# Minibinder variants against a cyanobacterial DNA uptake protein

Target, a DNA uptake protein from Cyanobacteriota: MVLSRWFASANKINIHTNALASKIKQDPYYRFQSDLEIEIGAQLGIKIDVNIASVDDWLRLPGISITQARSLVEIINSGINFLCLEDLAAALGVSVLKIQSWQPILYFAYYADDSFHAPAKVNPNNATLNQLIKIPNLSQDIAQQILIDRESNGKYRHIADLQKRLNLTPDFAYHLMNYFQFSN

Starting binder: MDEEEDEIEILRRRFRRFQSSGDDEERIDFIAILFKLLRESKNSERSRRRRRFALRGLFKLLQ

This is the structural model for those sequences.
Amino acid sequence: MVLSRWFASANKINIHTNALASKIKQDPYYRFQSDLEIEIGAQLGIKIDVNIASVDDWLRLPGISITQARSLVEIINSGINFLCLEDLAAALGVSVLKIQSWQPILYFAYYADDSFHAPAKVNPNNATLNQLIKIPNLSQDIAQQILIDRESNGKYRHIADLQKRLNLTPDFAYHLMNYFQFSN
Amino acid sequence: MDEEEDEIEILRRRFRRFQSSGDDEERIDFIAILFKLLRESKNSERSRRRRRFALRGLFKLLQ
Repeated sequence: MVLSRWFASANKINIHTNALASKIKQDPYYRFQSDLEIEIGAQLGIKIDVNIASVDDWLRLPGISITQARSLVEIINSGINFLCLEDLAAALGVSVLKIQSWQPILYFAYYADDSFHAPAKVNPNNATLNQLIKIPNLSQDIAQQILIDRESNGKYRHIADLQKRLNLTPDFAYHLMNYFQFSN
Repeated sequence: MDEEEDEIEILRRRFRRFQSSGDDEERIDFIAILFKLLRESKNSERSRRRRRFALRGLFKLLQ
């Protein structure tokens, strides 16, 4: 027991060798069972963007019911943003302390619209630099490449077209699918 | 009382009234009011209480 606890403590930073981390990584719908699992998920780079989250995304959080997940999605689909953890706690009717452990995997993106009426997704064929850089993990460099590429080589037809033309990793292209739409 | 607290209290009284009646039309009307309140709110400290009241109300009413 003591030796096992020592090795677990010494390997805390290297969670990728942990069988639990592998289980969480393999299943994109994995429902977290504890604060430890949430911390592992955060270290693996798992994020839930609360303002575009699907029902399936919300269901990953411990204690969220399908009825609650549907209600949260309806609020964000109406163009209302959660700006901080306190907003989410208020909606759920709980103290911030009850959901504070979710913070490491939550992301509160503010979309660059002065009105709450704006659509949730961005069209990269006509988006401004400001709209593009508000997308989580989309750097200013990639945003500028989108602007230059669309003027030089024409509009993007779908996410795979954008991925190929900008030489993006599949994981990053999958991330952008949550924020881009290509219809006019 | 400041203006924001009076508005919240008026909305609380209206919410309690419609809950006793159980009228679906009043529920839909109240949902519309809460959406309007949220769309008019600015991200400021002054608006935070109003916004959180409306978020709580919407969540309850949309379930």

All structures and binding changes here are computed predictions, not measurements.

## Helix 3 and its neighbours

With R39Y + F59S + L62E introduced, predicted affinity falls. In the starting binder, R39 on helix 2 hydrogen-bonds to the backbone of target S78, while F59 on helix 3 lies against target Q68, S71, L72, A91 and L92. Binder L62 only grazes the target. The variant cannot be placed reliably, perhaps because serine leaves that largely nonpolar patch uncovered.

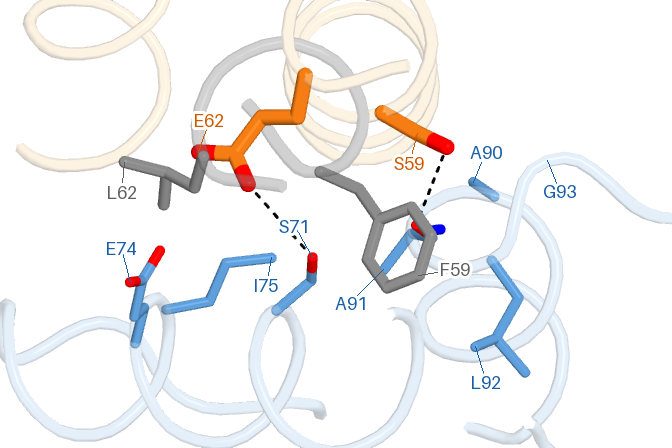
F59S + L62E near target S71, I75 and L92, with old side chains gray, new ones orange and target residues blue. Each close-up shows one of several predicted models, with close polar atoms joined by dashes; only those that persist from model to model count as bonds in the text.

The F35Y + R51I + F59L + Q63D variant is predicted to lose affinity. Binder F35 rests on target S78 and I80, R51 forms a salt bridge with target D87, and Q63 touches target T67. No dependable pose emerges. Losing the charge pair and shrinking F59 could both contribute.

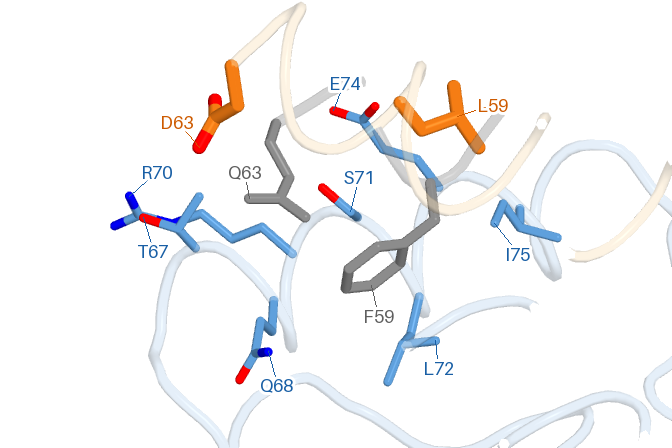
F59L + Q63D laid onto the earlier pose, near target T67, Q68 and S71.

In terms of modelled binding, N43L + R51M + R52H + L55Y is a step backward, with no settled pose. It removes both arginines that pair with target D87, alters the binder loop touching target L83, and puts a bulky ring where L55 meets target F82, D87 and A91. The effects cannot be separated.

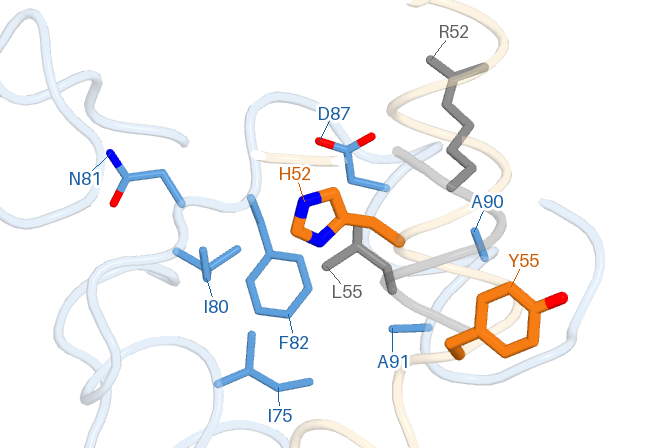
L55Y + R52H laid onto the earlier pose, near target F82, D87 and A90.

With L55E + R56E + L62M, computed affinity falls and the binder's placement becomes uncertain. Binder R56 had contacted target A90 and G93 and hydrogen-bonded to the A91 backbone. Glutamate cannot normally donate such a bond, and at position 55 it may be repelled by target D87.

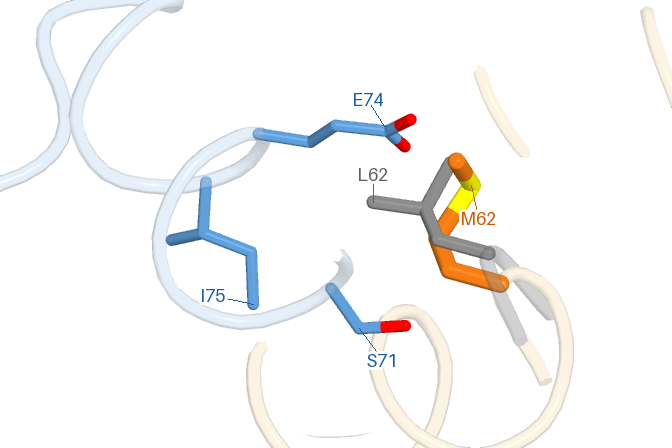
L62M laid onto the earlier pose, near target S71, E74 and I75.

There is reason to expect that L55T alone weakens binding. The model finds no convincing arrangement. Threonine is shorter, more polar and less suited to a helix, so leucine's fit against target F82 and A91 appears important. The starting binder remains the working design.

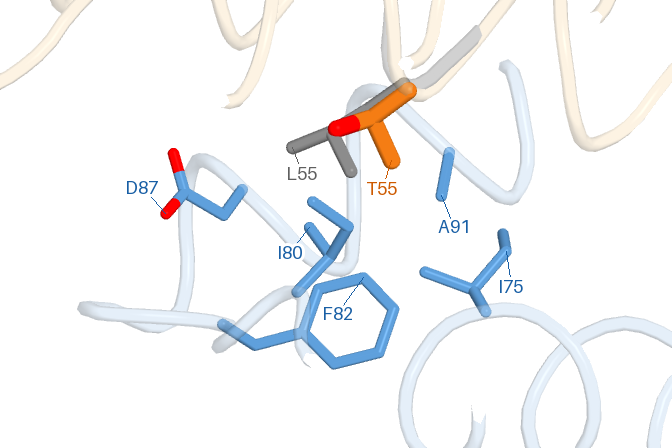
L55T laid onto the earlier pose, near target F82, D87 and A91.

## The C-terminus and the face toward target I75 and A90

With F35K + K42A + L62M + Q63S introduced, predicted affinity rises. Binder K35 keeps contact with target I80 and adds a hydrogen bond to the S78 backbone. M62 settles against target E74 and I75, which leucine hardly reached, and S63 trades target T67 for a hydrogen bond to S71. Binder position 42 has no steady contact either way. The new interactions plausibly share the credit, and this becomes the working design.

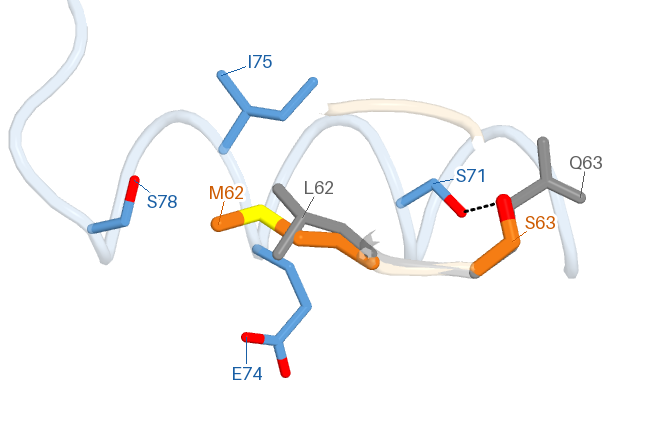
L62M + Q63S near target S71, E74 and I75, with the old binder laid onto the new pose.

The L58K variant is expected to lose affinity, and it yields no trustworthy pose. Binder L58 on helix 3 covers target I75, and a charged side chain is probably a poor partner for that hydrophobic surface. Leucine stays.

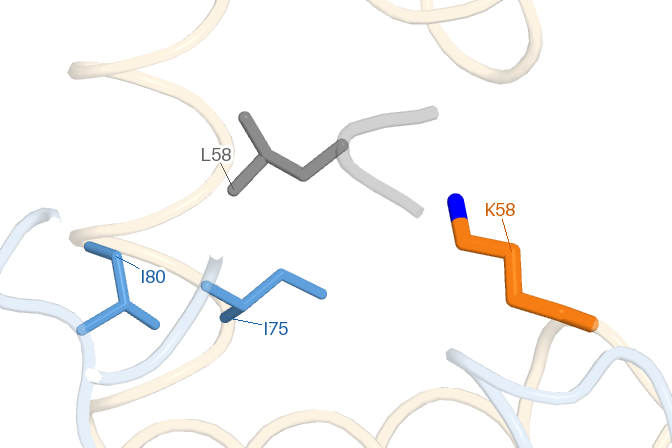
L58K laid onto the earlier pose, near target I75 and I80.

In terms of predicted binding, R52A is a large improvement. In the working design, R52 forms a salt bridge with target E86 and leans on A90, whereas alanine just brushes A90. Binder R56 regains contact with that target residue as L55 loses it. These contacts do not explain the gain, though alanine may relieve crowding in an arginine-rich helix. R52A is carried forward.

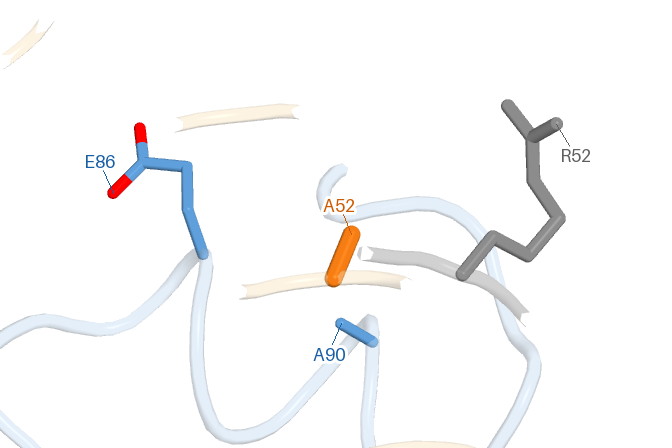
R52A beside target E86 and A90.

With A42L + F59W + S63E, modelled affinity falls sharply. The pose shifts: binder W59 reaches target A91, L92 and G93 but gives up Q68, S71, L72 and I75. Binder E63 loses the bond to target S71, and L42 only skims the surface. Binder K35 and R56 lose their original hydrogen bonds, and L58 leaves target I75. Tryptophan may be too large for this site, though it is not tested alone.

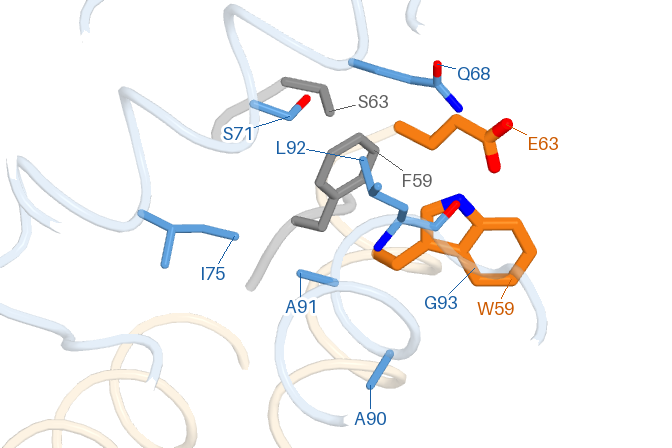
F59W + S63E near target S71, A91, L92 and G93.

There is reason to expect that K35E + R51H + R56Y + F59M makes binding much weaker. The mutations replace the binder's hydrogen-bond donors to target S78 and A91, its salt bridge to target D87, and its broadly contacting phenyl ring. Without a reliable pose, no single cause stands out.

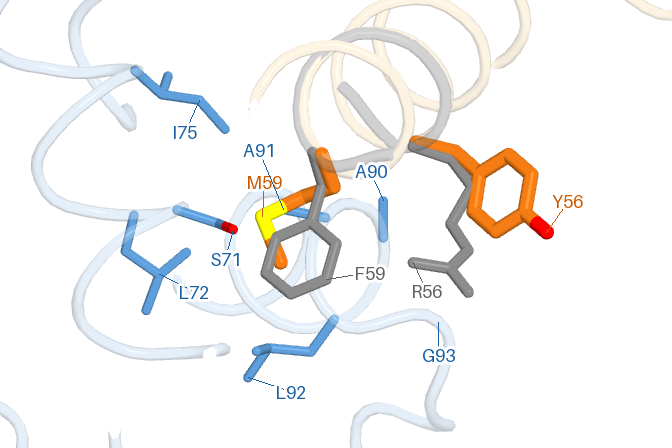
F59M + R56Y laid onto the earlier pose, near target L72, A91 and G93.

## Contacts around target G79, A91 and S71

With L38I + S47M + R56H introduced, computed affinity rises. Binder I38 still rests on target I80, and loop position 47 still has no steady contact. H56 keeps the bond to the target A91 backbone and the contact with G93 using a more compact side chain, while binder L55 takes over target A90. Binder R39 gains a bond to the target G79 backbone, and R51 leaves target L83. A subtly better fit may be responsible, and all three mutations enter the working design.

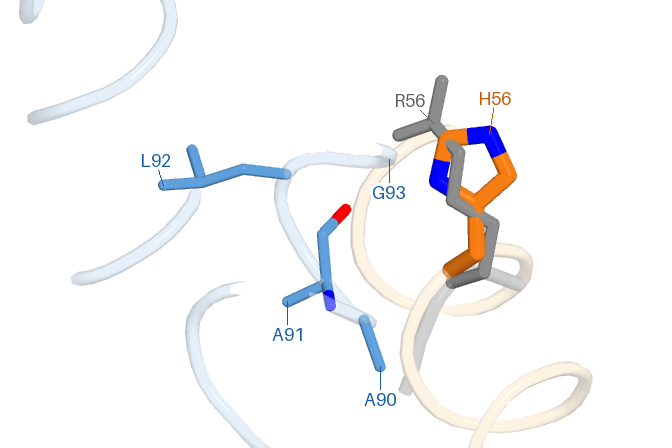
R56H beside target A90, A91 and G93.

The E9A + N43G + M62F variant is predicted to keep about the same affinity. Binder position 9, on helix 1, has no steady contact, and G43 loses only a faint touch on target L83. Binder F62 retains target E74 and I75, extends to S71 and S78, and hydrogen-bonds to S71 through its backbone. The working design is unchanged.

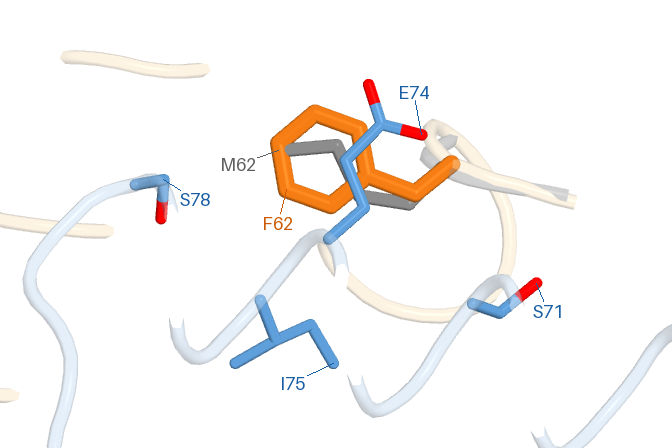
M62F near target S71, E74, I75 and S78.

In terms of modelled binding, M62F alone is neither a gain nor a loss. The same broader contacts appear, so the other two mutations are unlikely to have masked a benefit. Methionine seems to cover target E74 and I75 well enough, and it stays.

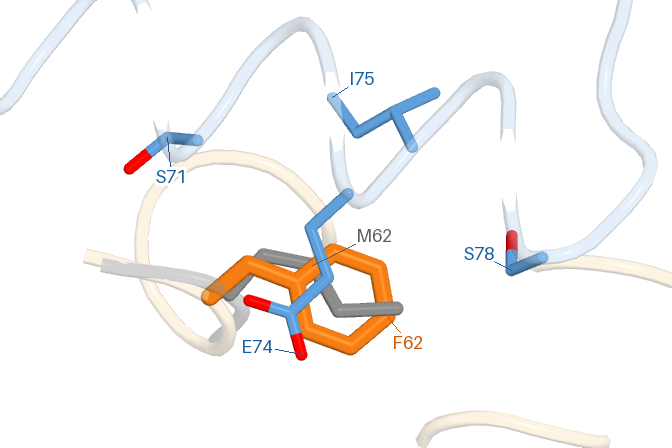
M62F on its own, against target S71, E74, I75 and S78.

With R39L + F59A + M62I, predicted affinity falls. Binder L39 touches target I80 but loses the bond to G79, and I62 keeps methionine's partners. Binder A59 retains only target A91. Nearby, binder L55 leaves target F82 and A91, and H56 moves its hydrogen bond from target A91 to A90. Removing the ring probably loosens the seating of helix 3, though the lost G79 bond may matter too.

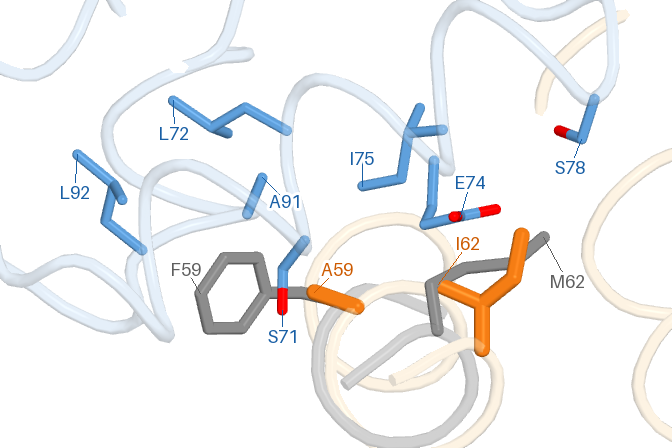
F59A + M62I near target L72, I75, A91 and L92.

There is reason to expect that K35M + H56F + L58Y makes binding far weaker, and the complex has no well-defined pose. Methionine and phenylalanine side chains cannot donate the hydrogen bonds to target S78 and A91, and tyrosine may crowd target I75.

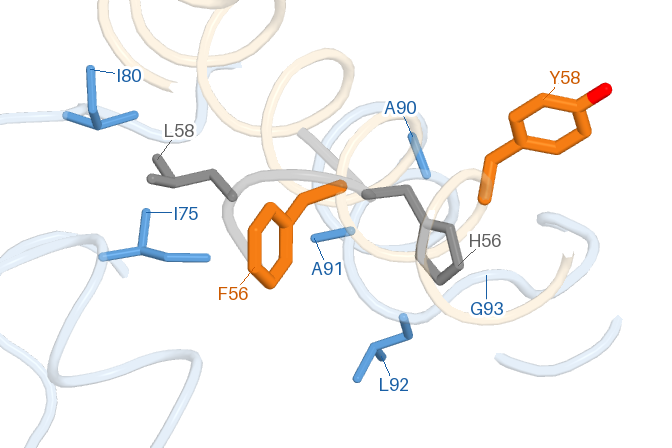
H56F + L58Y laid onto the earlier pose, near target I75, A91 and G93.

With R51Y + H56R + L61V introduced, computed affinity drops steeply and no credible pose remains. Arginine served at binder position 56 in earlier working designs, and L61 has no steady target contact. Losing R51's salt bridge to target D87 is thus the likeliest cause, although valine could also weaken helix 3.

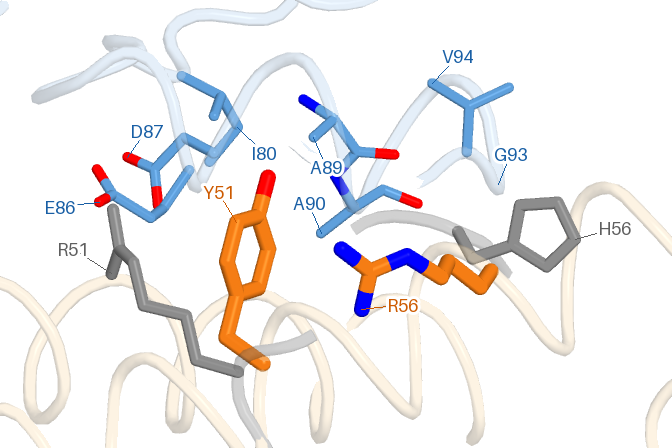
R51Y + H56R laid onto the earlier pose, near target D87, A90 and G93.

## The whole interface

The best design carries F35K + L38I + K42A + S47M + R52A + R56H + L62M + Q63S. It has a confidently modelled interface and is predicted to bind far better than the start.

Its sequence: MDEEEDEIEILRRRFRRFQSSGDDEERIDFIAILKKLIRESANSERMRRRRAFALHGLFKLMS

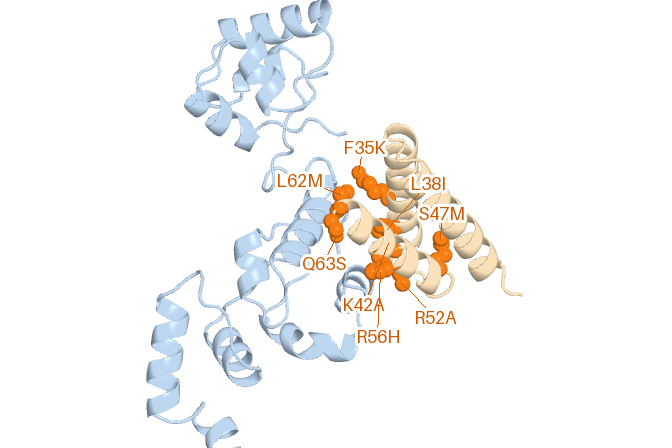
The whole complex, with the target pale blue, the binder pale orange and side chains that differ from the start as orange spheres.

The predictions favor a hydrophobic face on binder helix 3: L55 against target F82 and A91, L58 on I75, and F59 across L72, I75, A91 and L92. Single mutations support both leucines. Every variant replacing F59 fares worse, though always with other mutations present. At binder position 62, methionine and phenylalanine do about equally well.

Around this face, the predictions favor R51 paired with target D87, donors at binder positions 35, 39 and 56 for the target backbone at S78, G79 and A91, and S63 bonding to target S71. These too are only tested in combinations. Leucine or isoleucine at binder position 38 covers target I80.

The clearest single predicted gain comes from alanine at binder position 52, despite the salt bridge it gives up. The predictions argue against polar or charged replacements for the core leucines, resizing F59, and trading R51 or the backbone-bonding donors for greater hydrophobicity.